Shaping a nanobody against a KOW domain-containing protein

The surface this nanobody covers, on a KOW domain-containing protein from Eubacteriales, is a patch of strands bearing aromatic and aliphatic side chains, bordered by more polar loops. No binder here has been made or tested; all structures and binding effects are predictions.

Target sequence: MDIGDRVTITNYGHIDNKNVRSRDKGTIVDIVEFKGMYSICVEVDRHIKGHNGNGRGKDGHCVWVSPKTLALEVKKDNKKKRYE

Starting nanobody: QVQLVESGGGLVQAGGSLRLSCAASGFTSPILFGYWYRQAPGKEREWVAAIAMMYGSTEYADSVKGRFTISRDNAKNTVYLQMNSLKPEDTAVYYCYVYSGGGYWGQGTQVTVSA

Structure prediction before any mutation:
């Protein structure tokens, strides 16, 4: 997963934003790894009453999630290695 | 002004329990990760537990798994460590550490477990 990747939310049961729904689509705007923990900021396409991704995304559209809640959109013939 | 304040340490008999708190204030970036570390006299500081503050996933060192529980309350910007079934080997200064655009240490709280 890299910044700029298109993703779909696959499981929102552990997401700390009640407006996000399964199959919401978005773009990764930040990836933070520190001391074995990961958090991914997604700018969701629709307004979810979220935040601005610490200035990296559109205000009202951002949410921090686990990598496990995301599915990458399929990229034909040009897959890159996942970073980390 | 960024500040981390640990509390809840003390003296307890083996088999007992303690709950540590780490209250965060003054942060302008979101707190994404919370951690507890500990340092016994003459030893290196060691990792104990971690939590993803925004979605609640947790990780533990093998030595505390099943006995310690890290948790958080985002409304209070606070990280907790529930320590059960304490052993003399758990005696250490316990440090809160958070990631918020950078890493920040608390000043530590002493936990002493008597046999």
């Amino acid at each position: 997963m890299d910044i700029g990747d298109r993703v779909t939310i696959t499981n929102y049961g552990h997401i700390d934003n009640k407006n996000v729904r399964s199959r919401d689509k978005g773009t990764i705007v930040d990836i933070v790894e520190f001391k074995g923990m990961y958090s991914i900021c997604v700018e969701v396409d629709r307004h979810i009453k979220g935040h601005n991704g610490n200035g990296r995304g559109k205000d009202g559209h951002c949410v921090w999630v686990s990598p496990k809640t995301l599915a990458l959109e399929v990229k034909k013939d040009n897959k890159k290695k996942r970073y980390e | 002004q960024v500040q981390l304040v640990e509390s809840g340490g003390g003296l307890v008999q083996a088999g007992g329990s303690l709950r540590l708190s780490c209250a965060a204030s003054g942060f302008t970036s979101p707190i994404l990760f919370g951690y507890w570390y500990r340092q016994a006299p003459g030893k290196e500081r060691e990792w104990v537990a971690a939590i993803a503050m925004m979605y609640g996933s947790t990780e533990y060192a093998d030595s505390v798994k099943g006995r310690f529980t890290i948790s958080r309350d985002n409304a209070k910007n606070t990280v907790y460590l529930q320590m059960n079934s304490l052993k003399p080997e758990d005696t250490a200064v316990y440090y809160c550490y958070v990631y918020s655009g950078g890493g920040y240490w608390g000043q530590g709280t002493q936990v002493t477990v008597s046999a």

Numbering is sequential along each chain. At the start, the binder's CDR1 lays Leu32, Phe33 and Tyr35 across a stretch that includes target Val32, Phe34 and Met37. CDR2 reaches target Trp64, Val65 and Ser66, and CDR3 also meets target Phe34. Each variant is compared with its parent, the best design so far.

Upon the swaps Phe33→Met, Tyr35→Trp and Ala50→Leu, the complex is predicted to form far less readily. No reliable pose emerges. All three original residues touch target Met37, and Tyr35 hydrogen-bonds to the backbone of target Phe34, so reshaping them together may spoil a close fit.

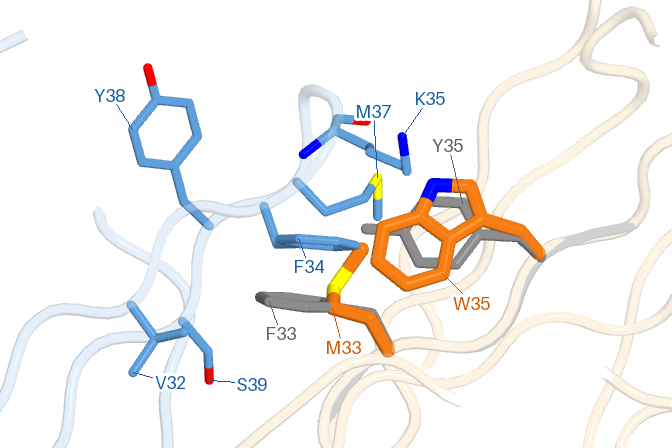
Phe33→Met and Tyr35→Trp are laid onto the parent's pose, with old side chains gray, new ones orange, and target residues including Phe34 and Met37 blue. Here and below, any dashes link polar atoms that lie close in one sampled model; the text goes by what most predictions agree on, which may be fewer bonds.

With Met54→Tyr and Ser57→Leu in place, predicted binding rises. Tyr54 keeps methionine's contact with target Trp64, where a ring may fit better, while Leu57, like serine, only grazes target Met37. Elsewhere, binder Pro30 reaches that tryptophan and binder Arg72 forms a salt bridge with target Asp16. Neither swap can be credited alone, and both enter the parent.

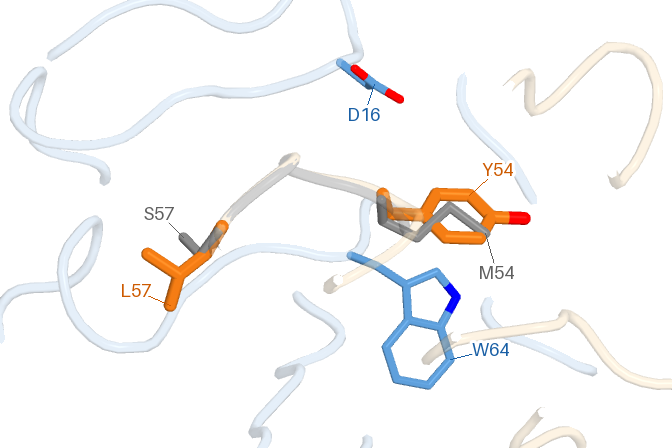
Met54→Tyr and Ser57→Leu are shown with target Asp16 and Trp64.

Per the model, Tyr35→Asn, Tyr54→Asp and Tyr99→His probably impair recognition of the target severely. The binder cannot be placed with confidence. The parent's tyrosines cover target Phe34 and Trp64, and smaller polar groups are likely poor partners for those rings.

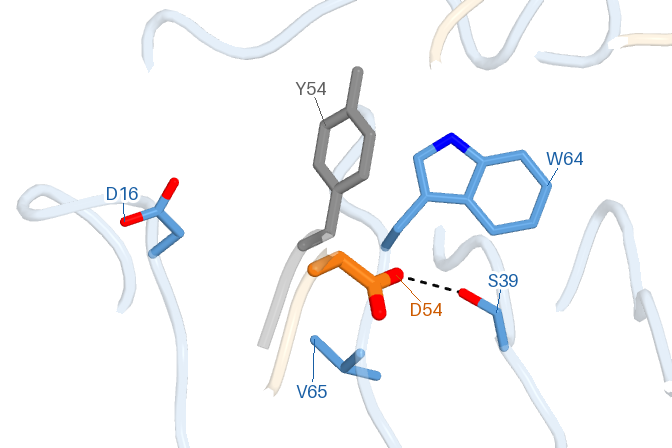
Tyr54→Asp is shown with target Asp16 and Trp64.

Ser29→Trp with Tyr55→Val, compared with the parent, is predicted to reduce affinity. Trp29 settles against target Asn54. Val55 still meets target Val65 and Ser66, but gives up contact with Ser39 and a hydrogen bond to the Tyr38 backbone. The binder also loses its Arg72 salt bridge and Pro30's contact with target Trp64, so the cost has several possible sources.

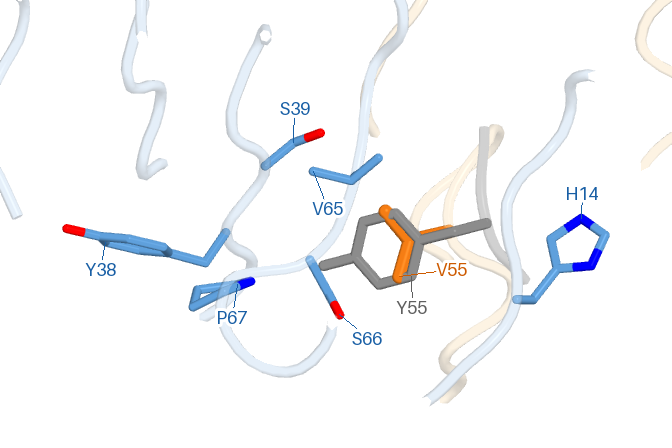
Tyr55→Val is shown with target Tyr38, Val65 and Ser66.

Phe33→Tyr with Tyr55→Phe appears, in the model, to impair binding greatly. There is no dependable pose, though the chemistry changes only by hydroxyls. One is added to the ring nestled among target Val32, Phe34 and Met37, where it may not fit, and the one bonding to the backbone of target Tyr38 is removed.

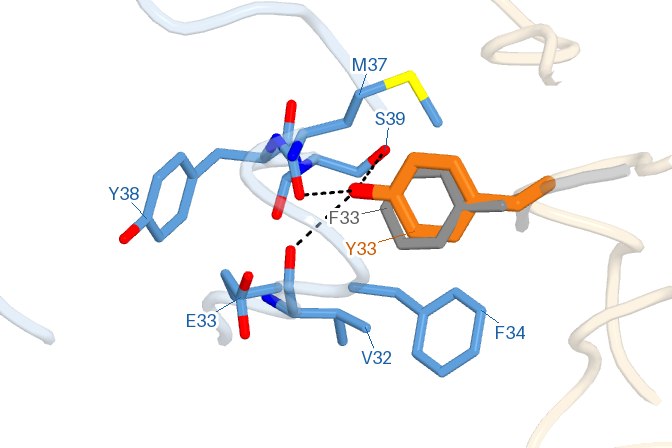
Phe33→Tyr is shown with target Val32, Phe34 and Met37.

Thr28→Asp, Pro30→Leu and Tyr35→Leu, when placed in the parent, shift predicted binding unfavorably. Asp28 finds no lasting partner, while Leu30 meets target His51 and makes a backbone hydrogen bond to target Asn54. Leu35 retains some packing but loses target Met37 and the bond to the Phe34 backbone, a plausible cost that new contacts elsewhere do not repay.

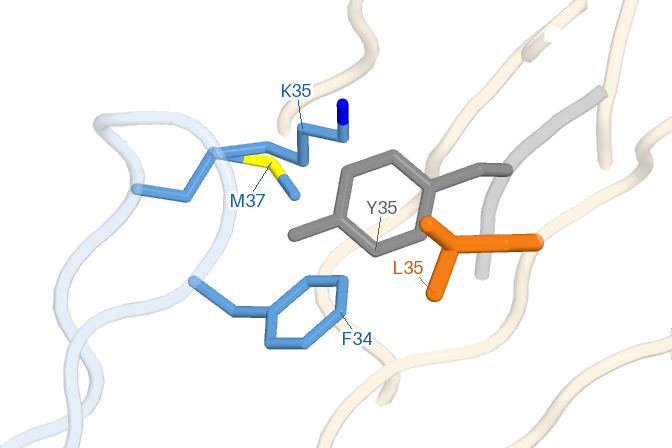
Tyr35→Leu is shown with target Phe34, Lys35 and Met37.

Upon Leu32→Met, Phe33→Leu and Tyr35→Phe, the complex is expected to form much less readily. Its geometry is uncertain. All three replacements are hydrophobic, which suggests that the surface around target Val32 and Phe34 also needs particular shapes, the tyrosine hydroxyl, or both.

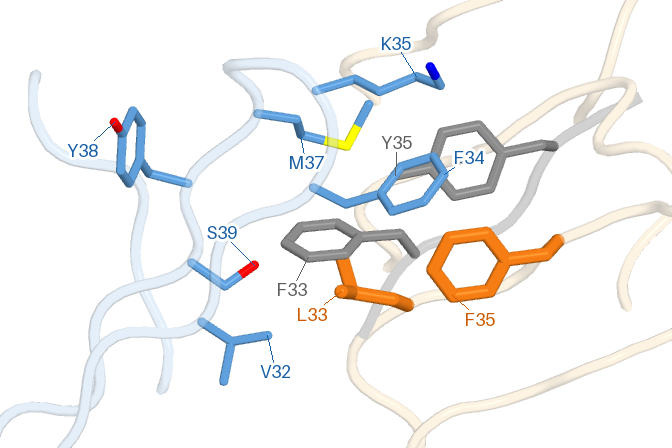
Phe33→Leu and Tyr35→Phe are shown with target Val32, Phe34 and Met37.

With Ser29→Arg, Phe33→Ile and Ala52→Tyr in place, computed binding falls sharply. No clear pose remains. Branched isoleucine may not reproduce the ring's broad contact with the target strands, and tyrosine may crowd target Met37, which alanine only brushes.

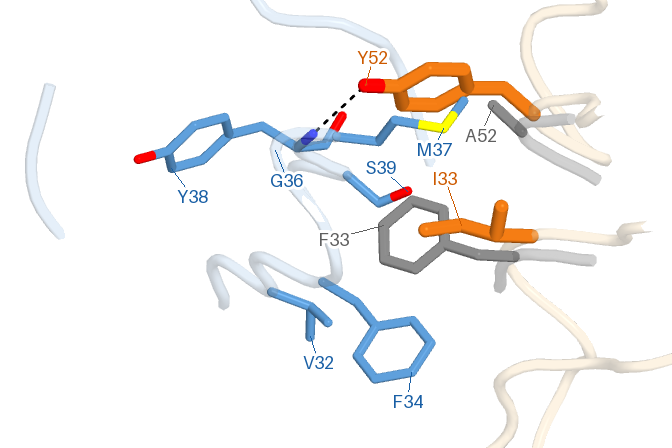
Phe33→Ile and Ala52→Tyr are shown with target Phe34 and Met37.

Per the model, Ser29→Val, Tyr55→His and Tyr99→Phe probably leave recognition intact. His55 preserves the hydrogen bond to target Tyr38, Phe99 still covers target Val32 and Phe34, and Val29 hardly reaches target Asn54. The hydroxyl of binder Tyr99 thus seems dispensable, but without a gain the parent stays.

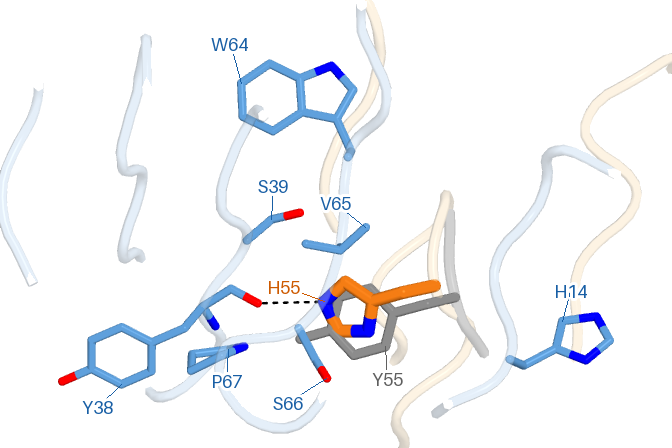
Tyr55→His is shown with target Tyr38, Ser39 and Ser66.

The set Phe33→Leu, Tyr54→Lys and Tyr97→Arg is predicted to reduce affinity far below the parent's. The model settles on no convincing arrangement. Rings that lie against target Phe34 and Trp64 give way to a smaller aliphatic group and flexible cations, which presumably cover them less well.

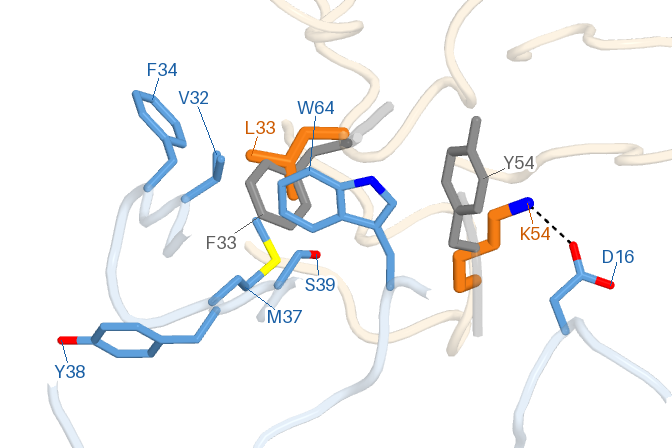
Phe33→Leu and Tyr54→Lys are shown with target Phe34 and Trp64.

Ser29→Phe with Gly56→Asp appears to impair modelled binding. Both gain contacts, Phe29 with target Asn54 and Asp56 with target His14. However, binder Pro30 leaves target Asn54, Phe33 leaves target Val32, and the Arg72 salt bridge opens. Additions at the rim may be disturbing the central fit.

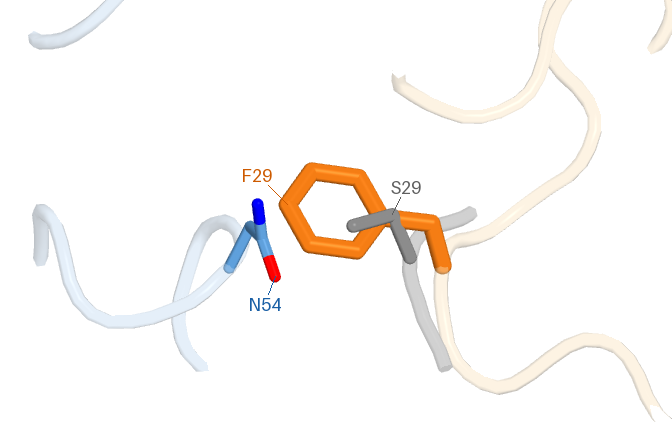
Ser29→Phe is shown with target Asn54.

Leu32→Ile and Tyr55→Phe, when placed in the parent, shift predicted binding strongly for the worse. No trustworthy pose is available. Isoleucine branches closer to the backbone and may fit poorly against target Val32 and Trp64, while phenylalanine keeps tyrosine's bulk without its hydrogen bond to target Tyr38.

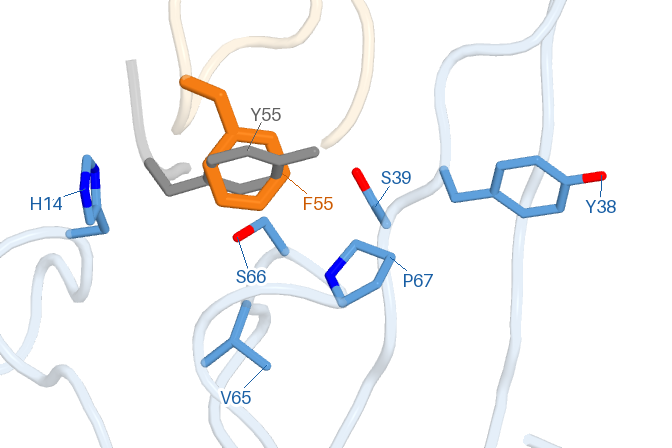
Tyr55→Phe is shown with target Tyr38, Val65 and Ser66.

Upon Leu32→Ser and Tyr35→Gly, the modelled complex forms far less readily. Its pose is unresolved. These swaps strip away the side chains covering target Val32 and Trp64 on one side and Phe34, Lys35 and Met37 on the other, probably sacrificing much buried nonpolar surface.

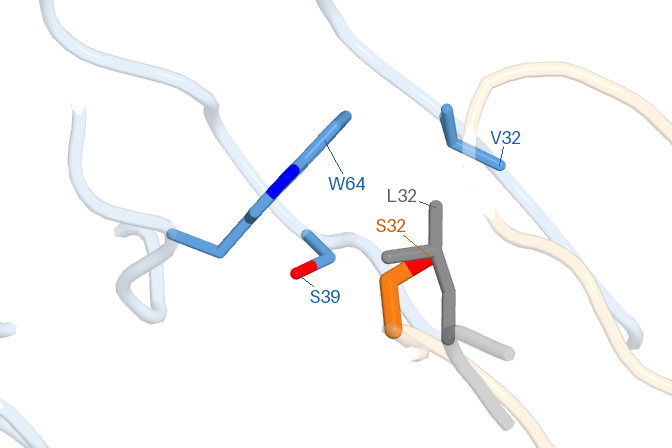
Leu32→Ser is shown with target Val32 and Trp64.

With Pro30→Arg and Tyr55→Val in place, predicted binding stays about level. Val55 again lacks the bond to target Tyr38, while Arg30 packs against target His51 and gains a backbone hydrogen bond to target Asn54. The binder's Arg72 salt bridge goes, but Tyr54 reaches target Asp16 and Leu57 reaches target Met37. Gains and losses may cancel, and the parent is retained.

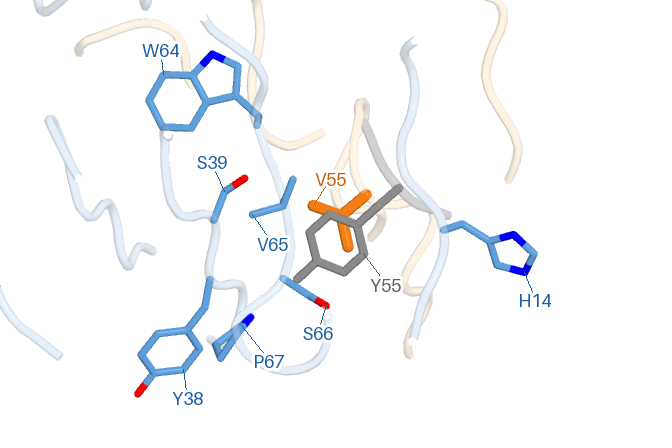
Tyr55→Val is shown with target Tyr38, Trp64, Val65 and Ser66.

Per the model, Tyr35→Phe, Ala52→Ile and Tyr55→Gln probably impair recognition greatly. Ile52 now rests on target Met37, but Phe35 cannot bond to the backbone of target Phe34, and Gln55 keeps only target Ser66. Losing two hydrogen bonds to the target's backbone, along with the binder's Arg72 salt bridge, likely outweighs the contacts gained.

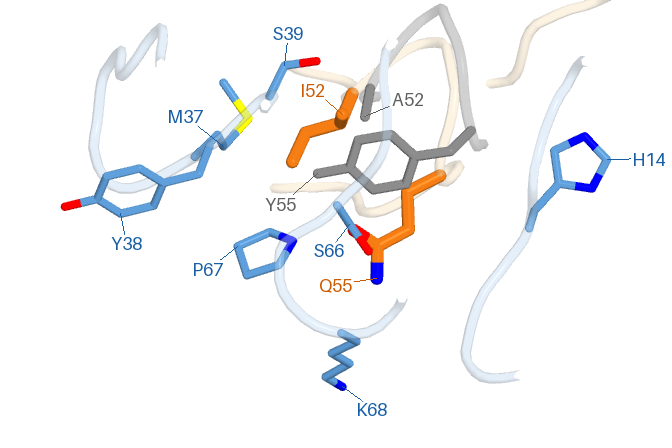
Tyr55→Gln and Ala52→Ile are shown with target Met37, Tyr38 and Ser66.

Ile51→Asn with Tyr99→His, compared with the parent, is predicted to reduce affinity steeply. Position 51 scarcely meets the target in either form, so any cost there may lie in the binder's own fold. His99 keeps target Phe34, but both it and binder Phe33 lose target Val32, suggesting that this nonpolar spot prefers a larger, less polar ring.

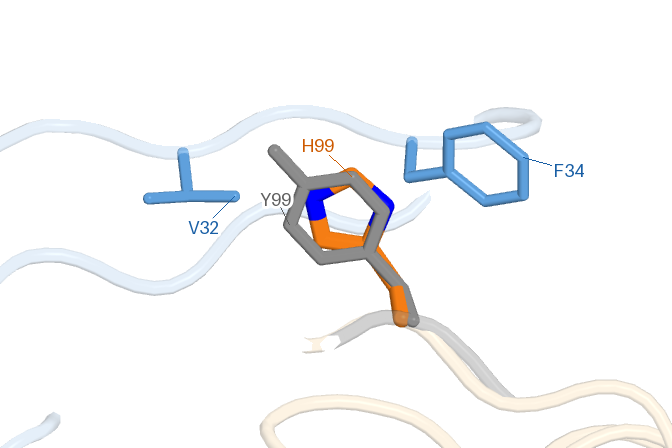
Tyr99→His is shown with target Val32 and Phe34.

Pro30→Glu, Glu59→Asn and Gly103→Arg appear to impair computed binding. Yet Glu30 hydrogen-bonds to target His51 and Trp64, Arg103 leans on target Phe34, and position 59 still only skims target Met37. The contacts do not explain this result.

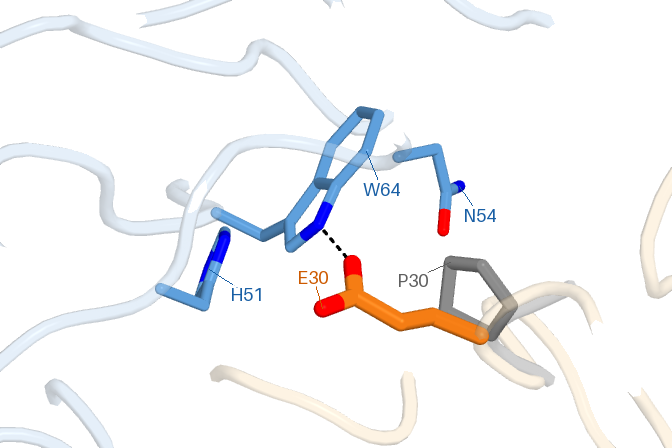
Pro30→Glu is shown with target His51, Asn54 and Trp64.

Ser29→Trp, Pro30→Leu and Gly102→Arg, when placed in the parent, shift predicted binding favorably. Trp29 lies against target Asn54, and Leu30 trades proline's contacts for target His51 and a backbone hydrogen bond to target Asn54. Arg102 has no steady partner on the target, and binder Tyr54 meets target Asp16 as the Arg72 salt bridge opens. Trp29 and Leu30 each appear in an earlier, less favorable variant, so their value probably depends on the accompanying swaps. All three enter the parent.

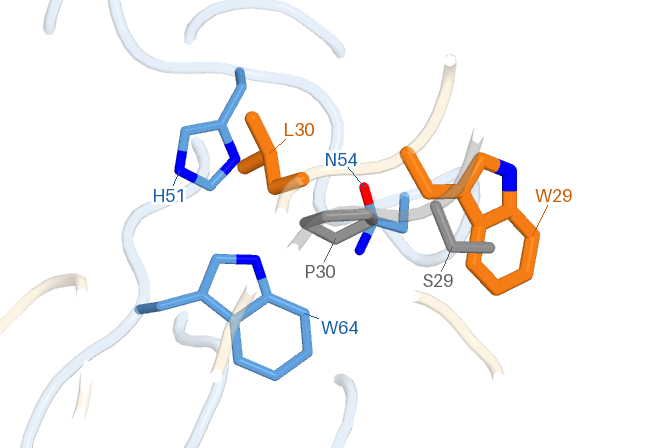
Pro30→Leu and Ser29→Trp are shown with target His51, Asn54 and Trp64.

Upon Tyr55→Val, Gly56→Pro and Tyr99→Phe, the complex is predicted to form more readily. Val55 keeps target Val65 and Ser66 without the bond to Tyr38, and Phe99 preserves tyrosine's contacts. Pro56 makes no lasting target contact but may stiffen CDR2 in a useful shape, since binder Leu57 and Glu59 now rest on target Met37, with Leu57 also reaching target Tyr38. No swap is isolated, and all three are carried forward.

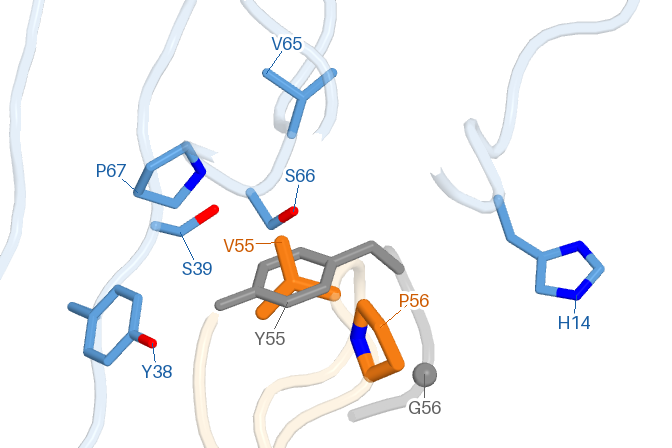
Tyr55→Val and Gly56→Pro are shown with target Tyr38, Val65 and Ser66.

This variant is the best overall, with a confidently modelled interface and predicted binding far better than at the start.

Final nanobody: QVQLVESGGGLVQAGGSLRLSCAASGFTWLILFGYWYRQAPGKEREWVAAIAMYVPLTEYADSVKGRFTISRDNAKNTVYLQMNSLKPEDTAVYYCYVFSGRGYWGQGTQVTVSA

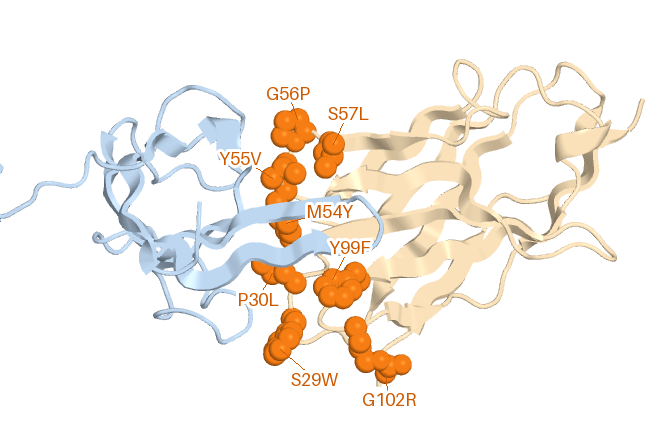
The whole final complex is shown with the target pale blue, the binder pale orange, and side chains that differ from the start as orange spheres.

Against this target, the predictions favor a closely fitted nonpolar core in CDR1: Leu32 against target Val32 and Trp64, Phe33 among target Val32, Phe34 and Met37, and Tyr35 bonded to the backbone of target Phe34. Every variant altering one of these three fares worse, though always alongside other swaps. Around them, the predictions favor aromatic rings, with Tyr54 on target Trp64, and Tyr97 and either tyrosine or phenylalanine at 99 on target Phe34.

The rim is more adaptable, and there the predictions favor combinations: Trp29 and Leu30 beside target Asn54 and His51, and Val55, Pro56 and Leu57 in CDR2. They argue against even conservative swaps in the core, against phenylalanine at 55, and against replacing the surrounding rings with charged or smaller polar side chains.